Interviewer: What chemical problem does this site on a Lactobacillaceae acetyltransferase pose for a binder?

Designer: It mixes greasy side chains with histidines, aspartates and lysines, spread over strands, loops and a helix. A binder has to cover the nonpolar parts without leaving polar groups buried and unpaired.

Interviewer: The target sequence is: MGFQYEPGRYFKNDAAGRLIAEITFQELHDGTVYAIDHTFVRDDHRGEGIASQLVKAVIQRAQASNVKIMPICSYAKSFFQRKPEYQGLLAK

The starting binder, a nanobody, is: EVQLVESGGGLVQPGRSLTLSCAASGFAVSDYLMGWYRQAPGKQRELVAAIFDVFTSYADSVKGRFTISRDNAKNSIYLQMNSLRPEDTALYYCAAFDPKIRKNYWGQGTQVTVSS

How should we read the results?

Designer: Every structure and outcome here is a computed prediction, with nothing measured at the bench. Numbering runs sequentially along each chain, without an antibody scheme.

Interviewer: The first candidate mutates the binder's CDR2 and CDR3 loops with S57A/F97Y. What happens?

Designer: It ranks worse than the start. Alanine still touches the target's V33 but lacks serine's hydroxyl, so a hydrogen bond to target H29 goes, as does the backbone bond from binder Y58 to that histidine. The new tyrosine hydrogen-bonds to target D37, apparently without compensating.

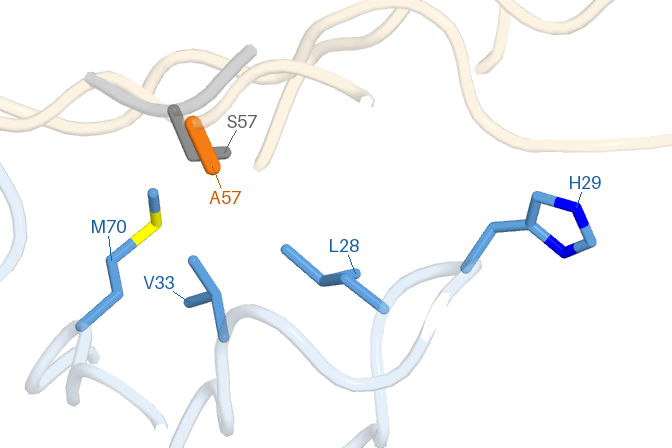
S57A beside target H29 and V33, with the old side chain gray, the new one orange and target residues blue. Only one of the repeated predictions is pictured each time, with dashes for its possible hydrogen bonds; the description keeps to bonds found in a majority of the models.

Interviewer: What about F52N, in CDR2?

Designer: It is predicted to diminish binding sharply. Phenylalanine lies against the target's M70 and I72, whereas the asparagine cannot be placed reliably. A small polar amide is probably a poor cover for those nonpolar side chains.

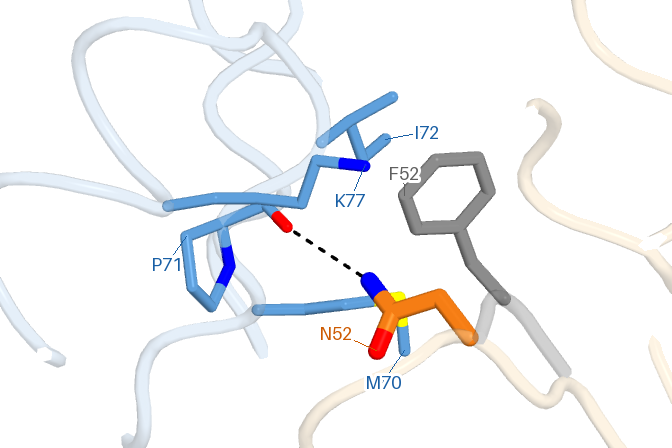
F52N with target M70, P71, I72 and K77.

Interviewer: And Y58S, further along that loop?

Designer: The ranking is essentially unchanged, so the starting design stays. Both residues bond to target H29 through their backbone, which may be why the ring is dispensable.

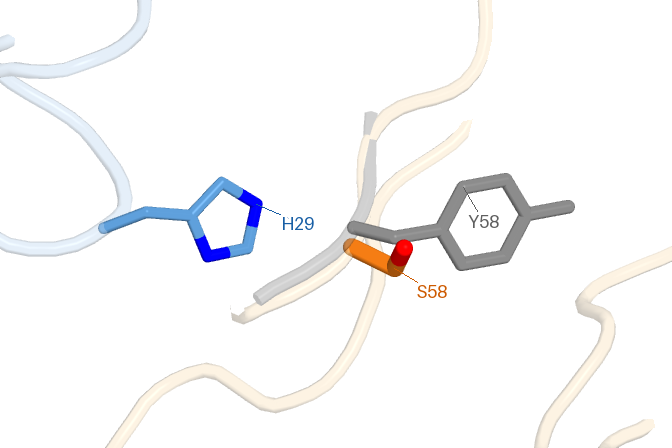
Y58S with target H29.

Interviewer: How does S57T/I101V fare?

Designer: The modelled interface deteriorates. Threonine keeps the hydrogen bond to target H29, but leans on the target's H29 and M70 instead of V33. Binder position 101, in CDR3, makes no lasting contact either way. The extra methyl at 57 may fit awkwardly, though neither mutation is tested alone.

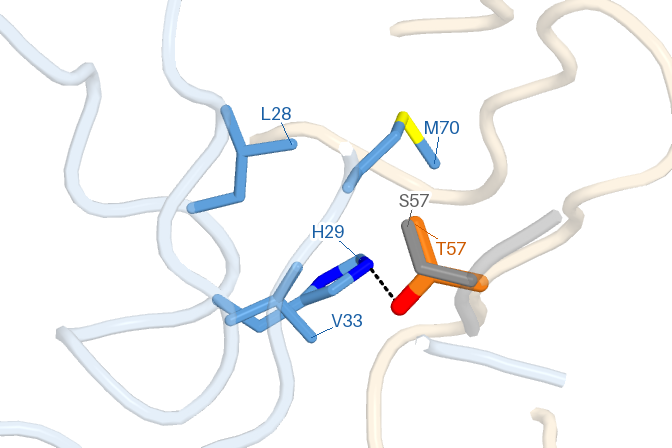
S57T among target L28, H29, V33 and M70.

Interviewer: What comes of D31E/F55Y, in CDR1 and CDR2?

Designer: The pair is predicted to boost binding and becomes the best design so far. Tyrosine keeps the ring's contacts with target M70, P71 and L90 and also reaches A91, while binder residue 31 has no steady partner before or after. Nearby, target K77 gains a contact with binder F52 and loses its salt bridge to binder D53. The tyrosine's wider reach is a plausible cause, but the credit belongs to the pair.

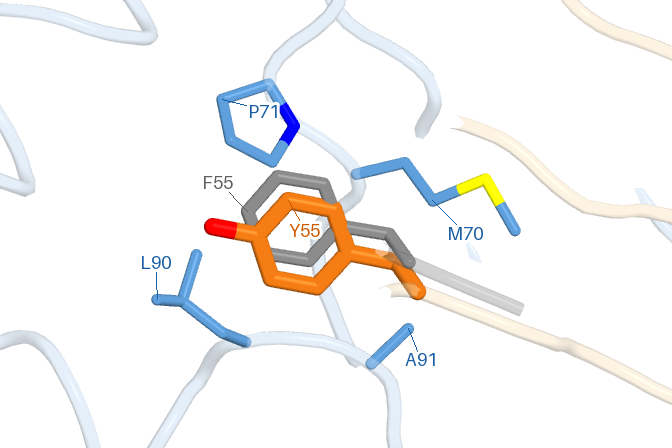
F55Y with target M70, P71, L90 and A91.

Interviewer: On that background, what does D53E in CDR2 do?

Designer: It ranks about the same and is not kept. Glutamate, one carbon longer, forms a salt bridge with target K77, where aspartate now makes no steady contact. The cost of shedding water and ordering a flexible side chain may offset the attraction.

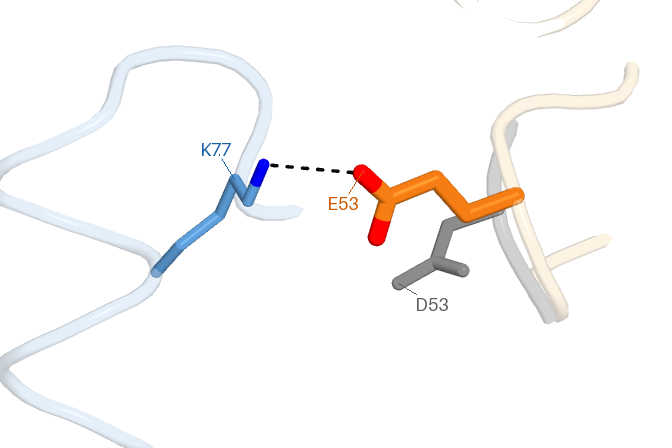
D53E with target K77.

Interviewer: And T56W, also in CDR2?

Designer: It is predicted to stabilize the complex, and it carries forward. Threonine only grazes the target's M70, A91 and K92. Tryptophan rests against K92, and its backbone hydrogen-bonds to that of A91. A broad ring suits lysine's long hydrocarbon stem, and these gains seem to outweigh two losses: binder Y55's contact with target A91, and binder Y58's bond to target H29.

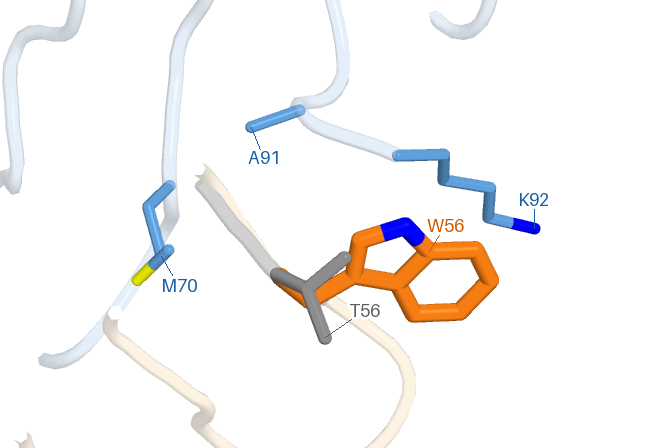
T56W with target M70, A91 and K92.

Interviewer: Suppose D53E returns, as D53E/A59L.

Designer: The modelled interface improves, making this the best design so far. Glutamate turns a glancing contact with target K77 into a salt bridge, while leucine, in CDR2, keeps alanine's backbone bond to target H29. The earlier neutral result for D53E hints that leucine matters, but the background has changed, and no new leucine contact explains the gain.

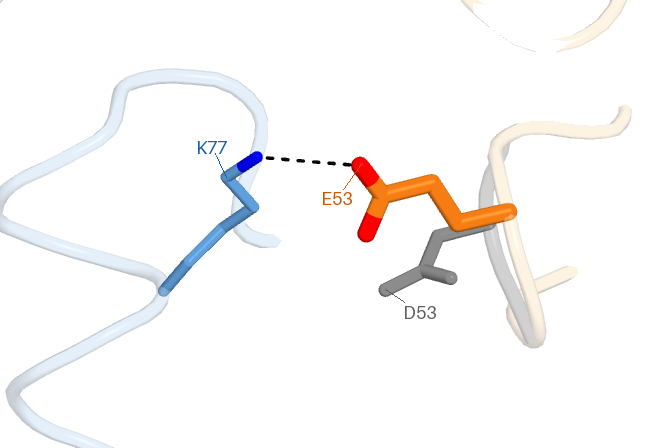
D53E beside target K77.

Interviewer: What is the prediction for S57T/R102Y?

Designer: It is expected to hurt badly. Threonine again keeps its hydrogen bond and presses on target H29 and M70. In CDR3, tyrosine retains arginine's contacts with target D37 and H38 and adds a hydrogen bond to H38. Losing a positive charge beside that aspartate could be costly, though the threonine may share the blame.

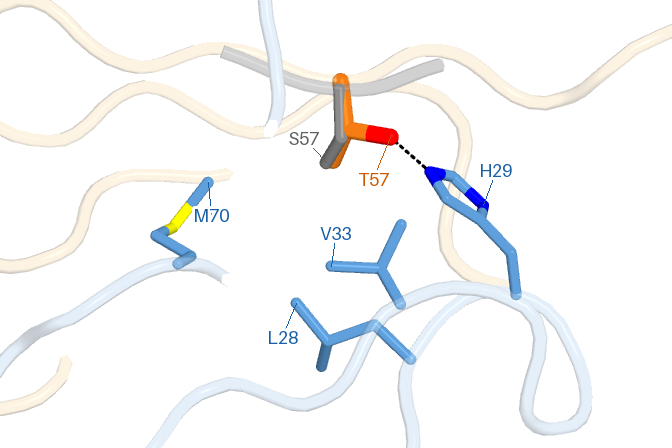
S57T with target H29, V33 and M70.

Interviewer: How about Y55N/L59K?

Designer: That candidate ranks worse. Asparagine still touches target M70 and hydrogen-bonds to the backbone of A91, but gives up the ring's contacts with target P71 and L90. Lysine preserves the backbone bond to target H29. Lost nonpolar coverage is the more visible explanation.

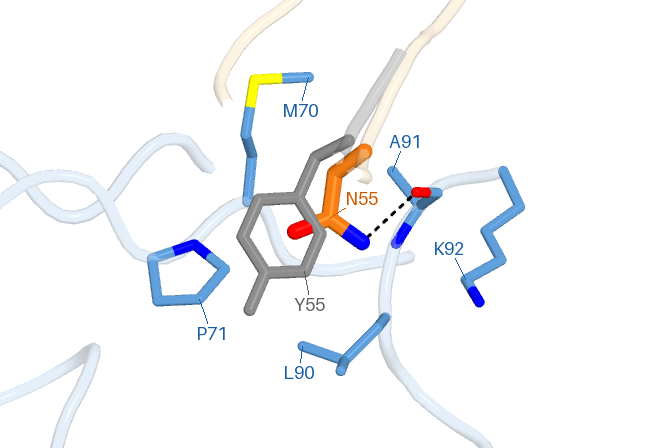
Y55N with target M70, P71, L90 and A91.

Interviewer: And two methionines, E53M/R102M?

Designer: They are predicted to destabilize the complex severely. They replace the glutamate paired with target K77 and the arginine lying against target D37 and H38, and neither methionine has a dependable modelled position. The charges may help orient the binder, but their separate roles are unresolved.

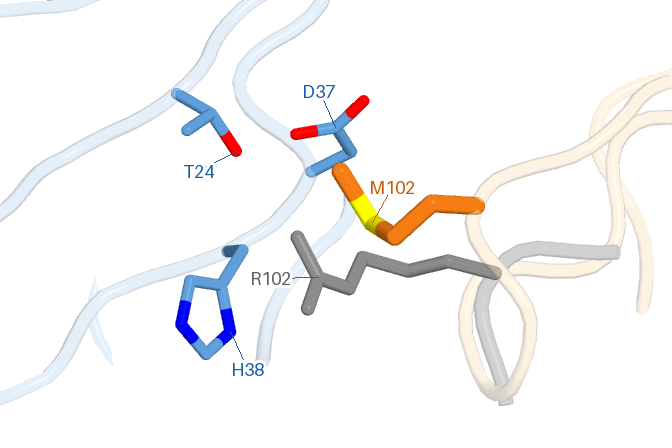
R102M with target T24, D37 and H38.

Interviewer: Where does W56E/L59A land?

Designer: It is predicted to diminish binding. Glutamate merely brushes the target, losing tryptophan's close contact with target K92 and the backbone bond with A91. Alanine keeps the bond to target H29, although undoing the leucine may also contribute.

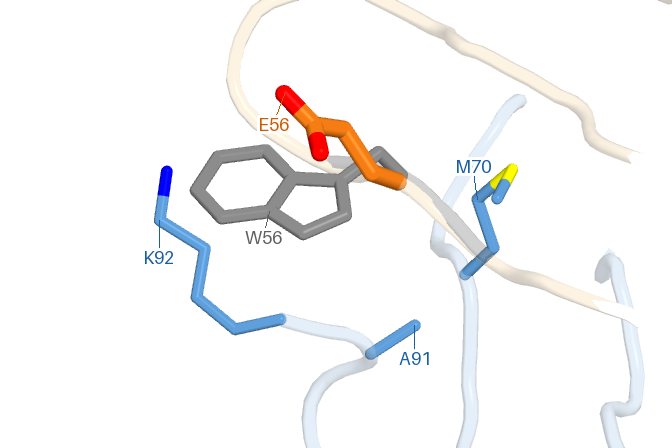
W56E with target M70, A91 and K92.

Interviewer: What does W56I/F97Y give?

Designer: The modelled interface deteriorates. Isoleucine loses the same hold on target A91 and K92, suggesting that greasiness alone cannot replace the flat ring. Tyrosine again adds a hydrogen bond to target D37 without rescuing the candidate.

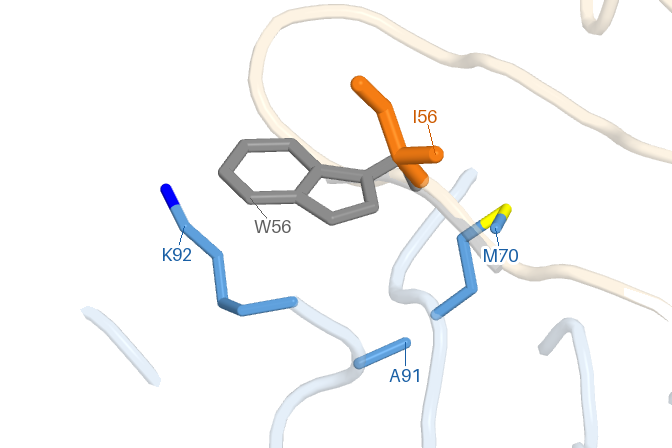
W56I beside target M70, A91 and K92.

Interviewer: And two tyrosines, F52Y/R102Y?

Designer: This ranks far worse than the best design so far. Binder Y52 stays against target I72 and hydrogen-bonds to its backbone, but loses phenylalanine's contacts with target M70 and K77. Binder Y102 touches target D37 but not H38. Both positions cover less of the target, so either could be responsible.

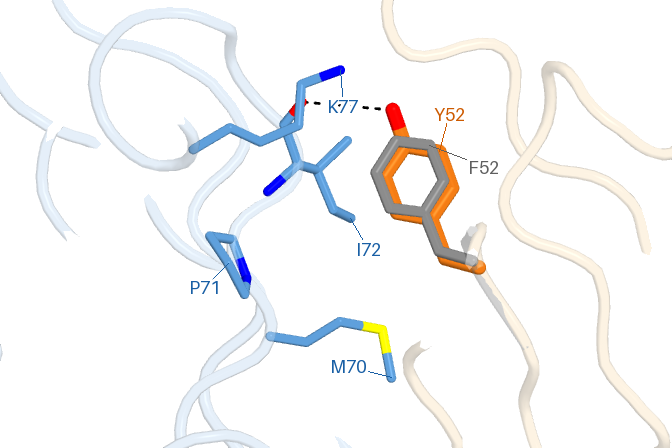
F52Y with target M70, I72 and K77.

Interviewer: What happens with E53R alone?

Designer: It is expected to hurt. The salt bridge to target K77 gives way to two positive charges close together, so lost attraction and added repulsion are the likely reasons.

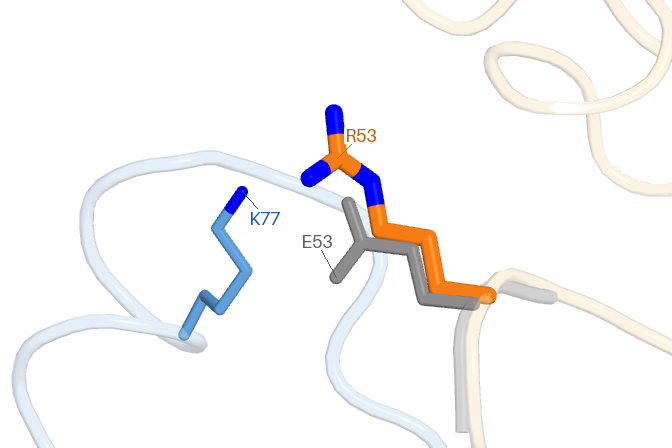
E53R with target K77.

Interviewer: And L33I/L59V, in CDR1 and CDR2?

Designer: The modelled interface deteriorates greatly. Isoleucine touches target I72 just as leucine does, while valine loses the backbone bond to target H29 and hardly reaches it. Both new residues branch next to the backbone, which might shift the chain, but the contacts do not fully explain so large a drop.

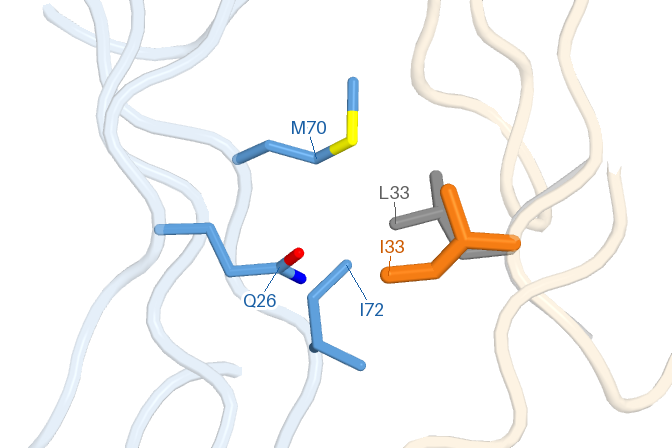
L33I with target Q26, M70 and I72.

Interviewer: Which design is best overall?

Designer: The one carrying D31E/D53E/F55Y/T56W/A59L. It ranks far better than the start and its interface is confidently predicted, although framework residue E46 sits near another negative charge, target D30. Its sequence is: EVQLVESGGGLVQPGRSLTLSCAASGFAVSEYLMGWYRQAPGKQRELVAAIFEVYWSYLDSVKGRFTISRDNAKNSIYLQMNSLRPEDTALYYCAAFDPKIRKNYWGQGTQVTVSS

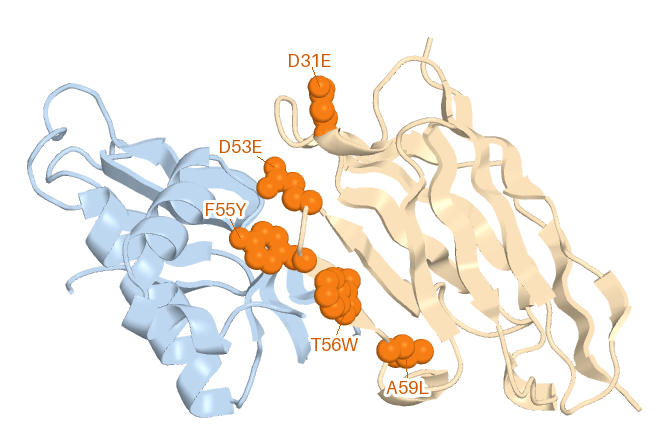
The final complex, with the target pale blue, the binder pale orange and side chains that differ from the start as orange spheres.

Interviewer: So what does this target want from a binder?

Designer: The predictions favor an aromatic CDR2: phenylalanine at 52 over target M70 and I72, tyrosine at 55 over target M70, P71 and L90, and tryptophan at 56 against target K92. Only the tryptophan's gain is shown by a single mutation.

Around these, they favor glutamate at 53 facing target K77, and serine at 57 and leucine at 59 bonding to target H29, the leucine through its backbone. Arginine at 102 appears to suit target D37 and H38, though the evidence for 57, 59 and 102 comes from paired mutations. Binder L33 and P99 cover target I72, binder F97 meets target D37, and framework L47 lies against target L28 and H29.

The predictions argue against a positive charge at 53 and against removing the rings at 52, 55 and 56. Less certainly, they disfavor removing the charge at 102 or branching beside the backbone at 33, 57 and 59. Here, candidates that add a hydrogen bond while giving up a ring or a charge rank worse.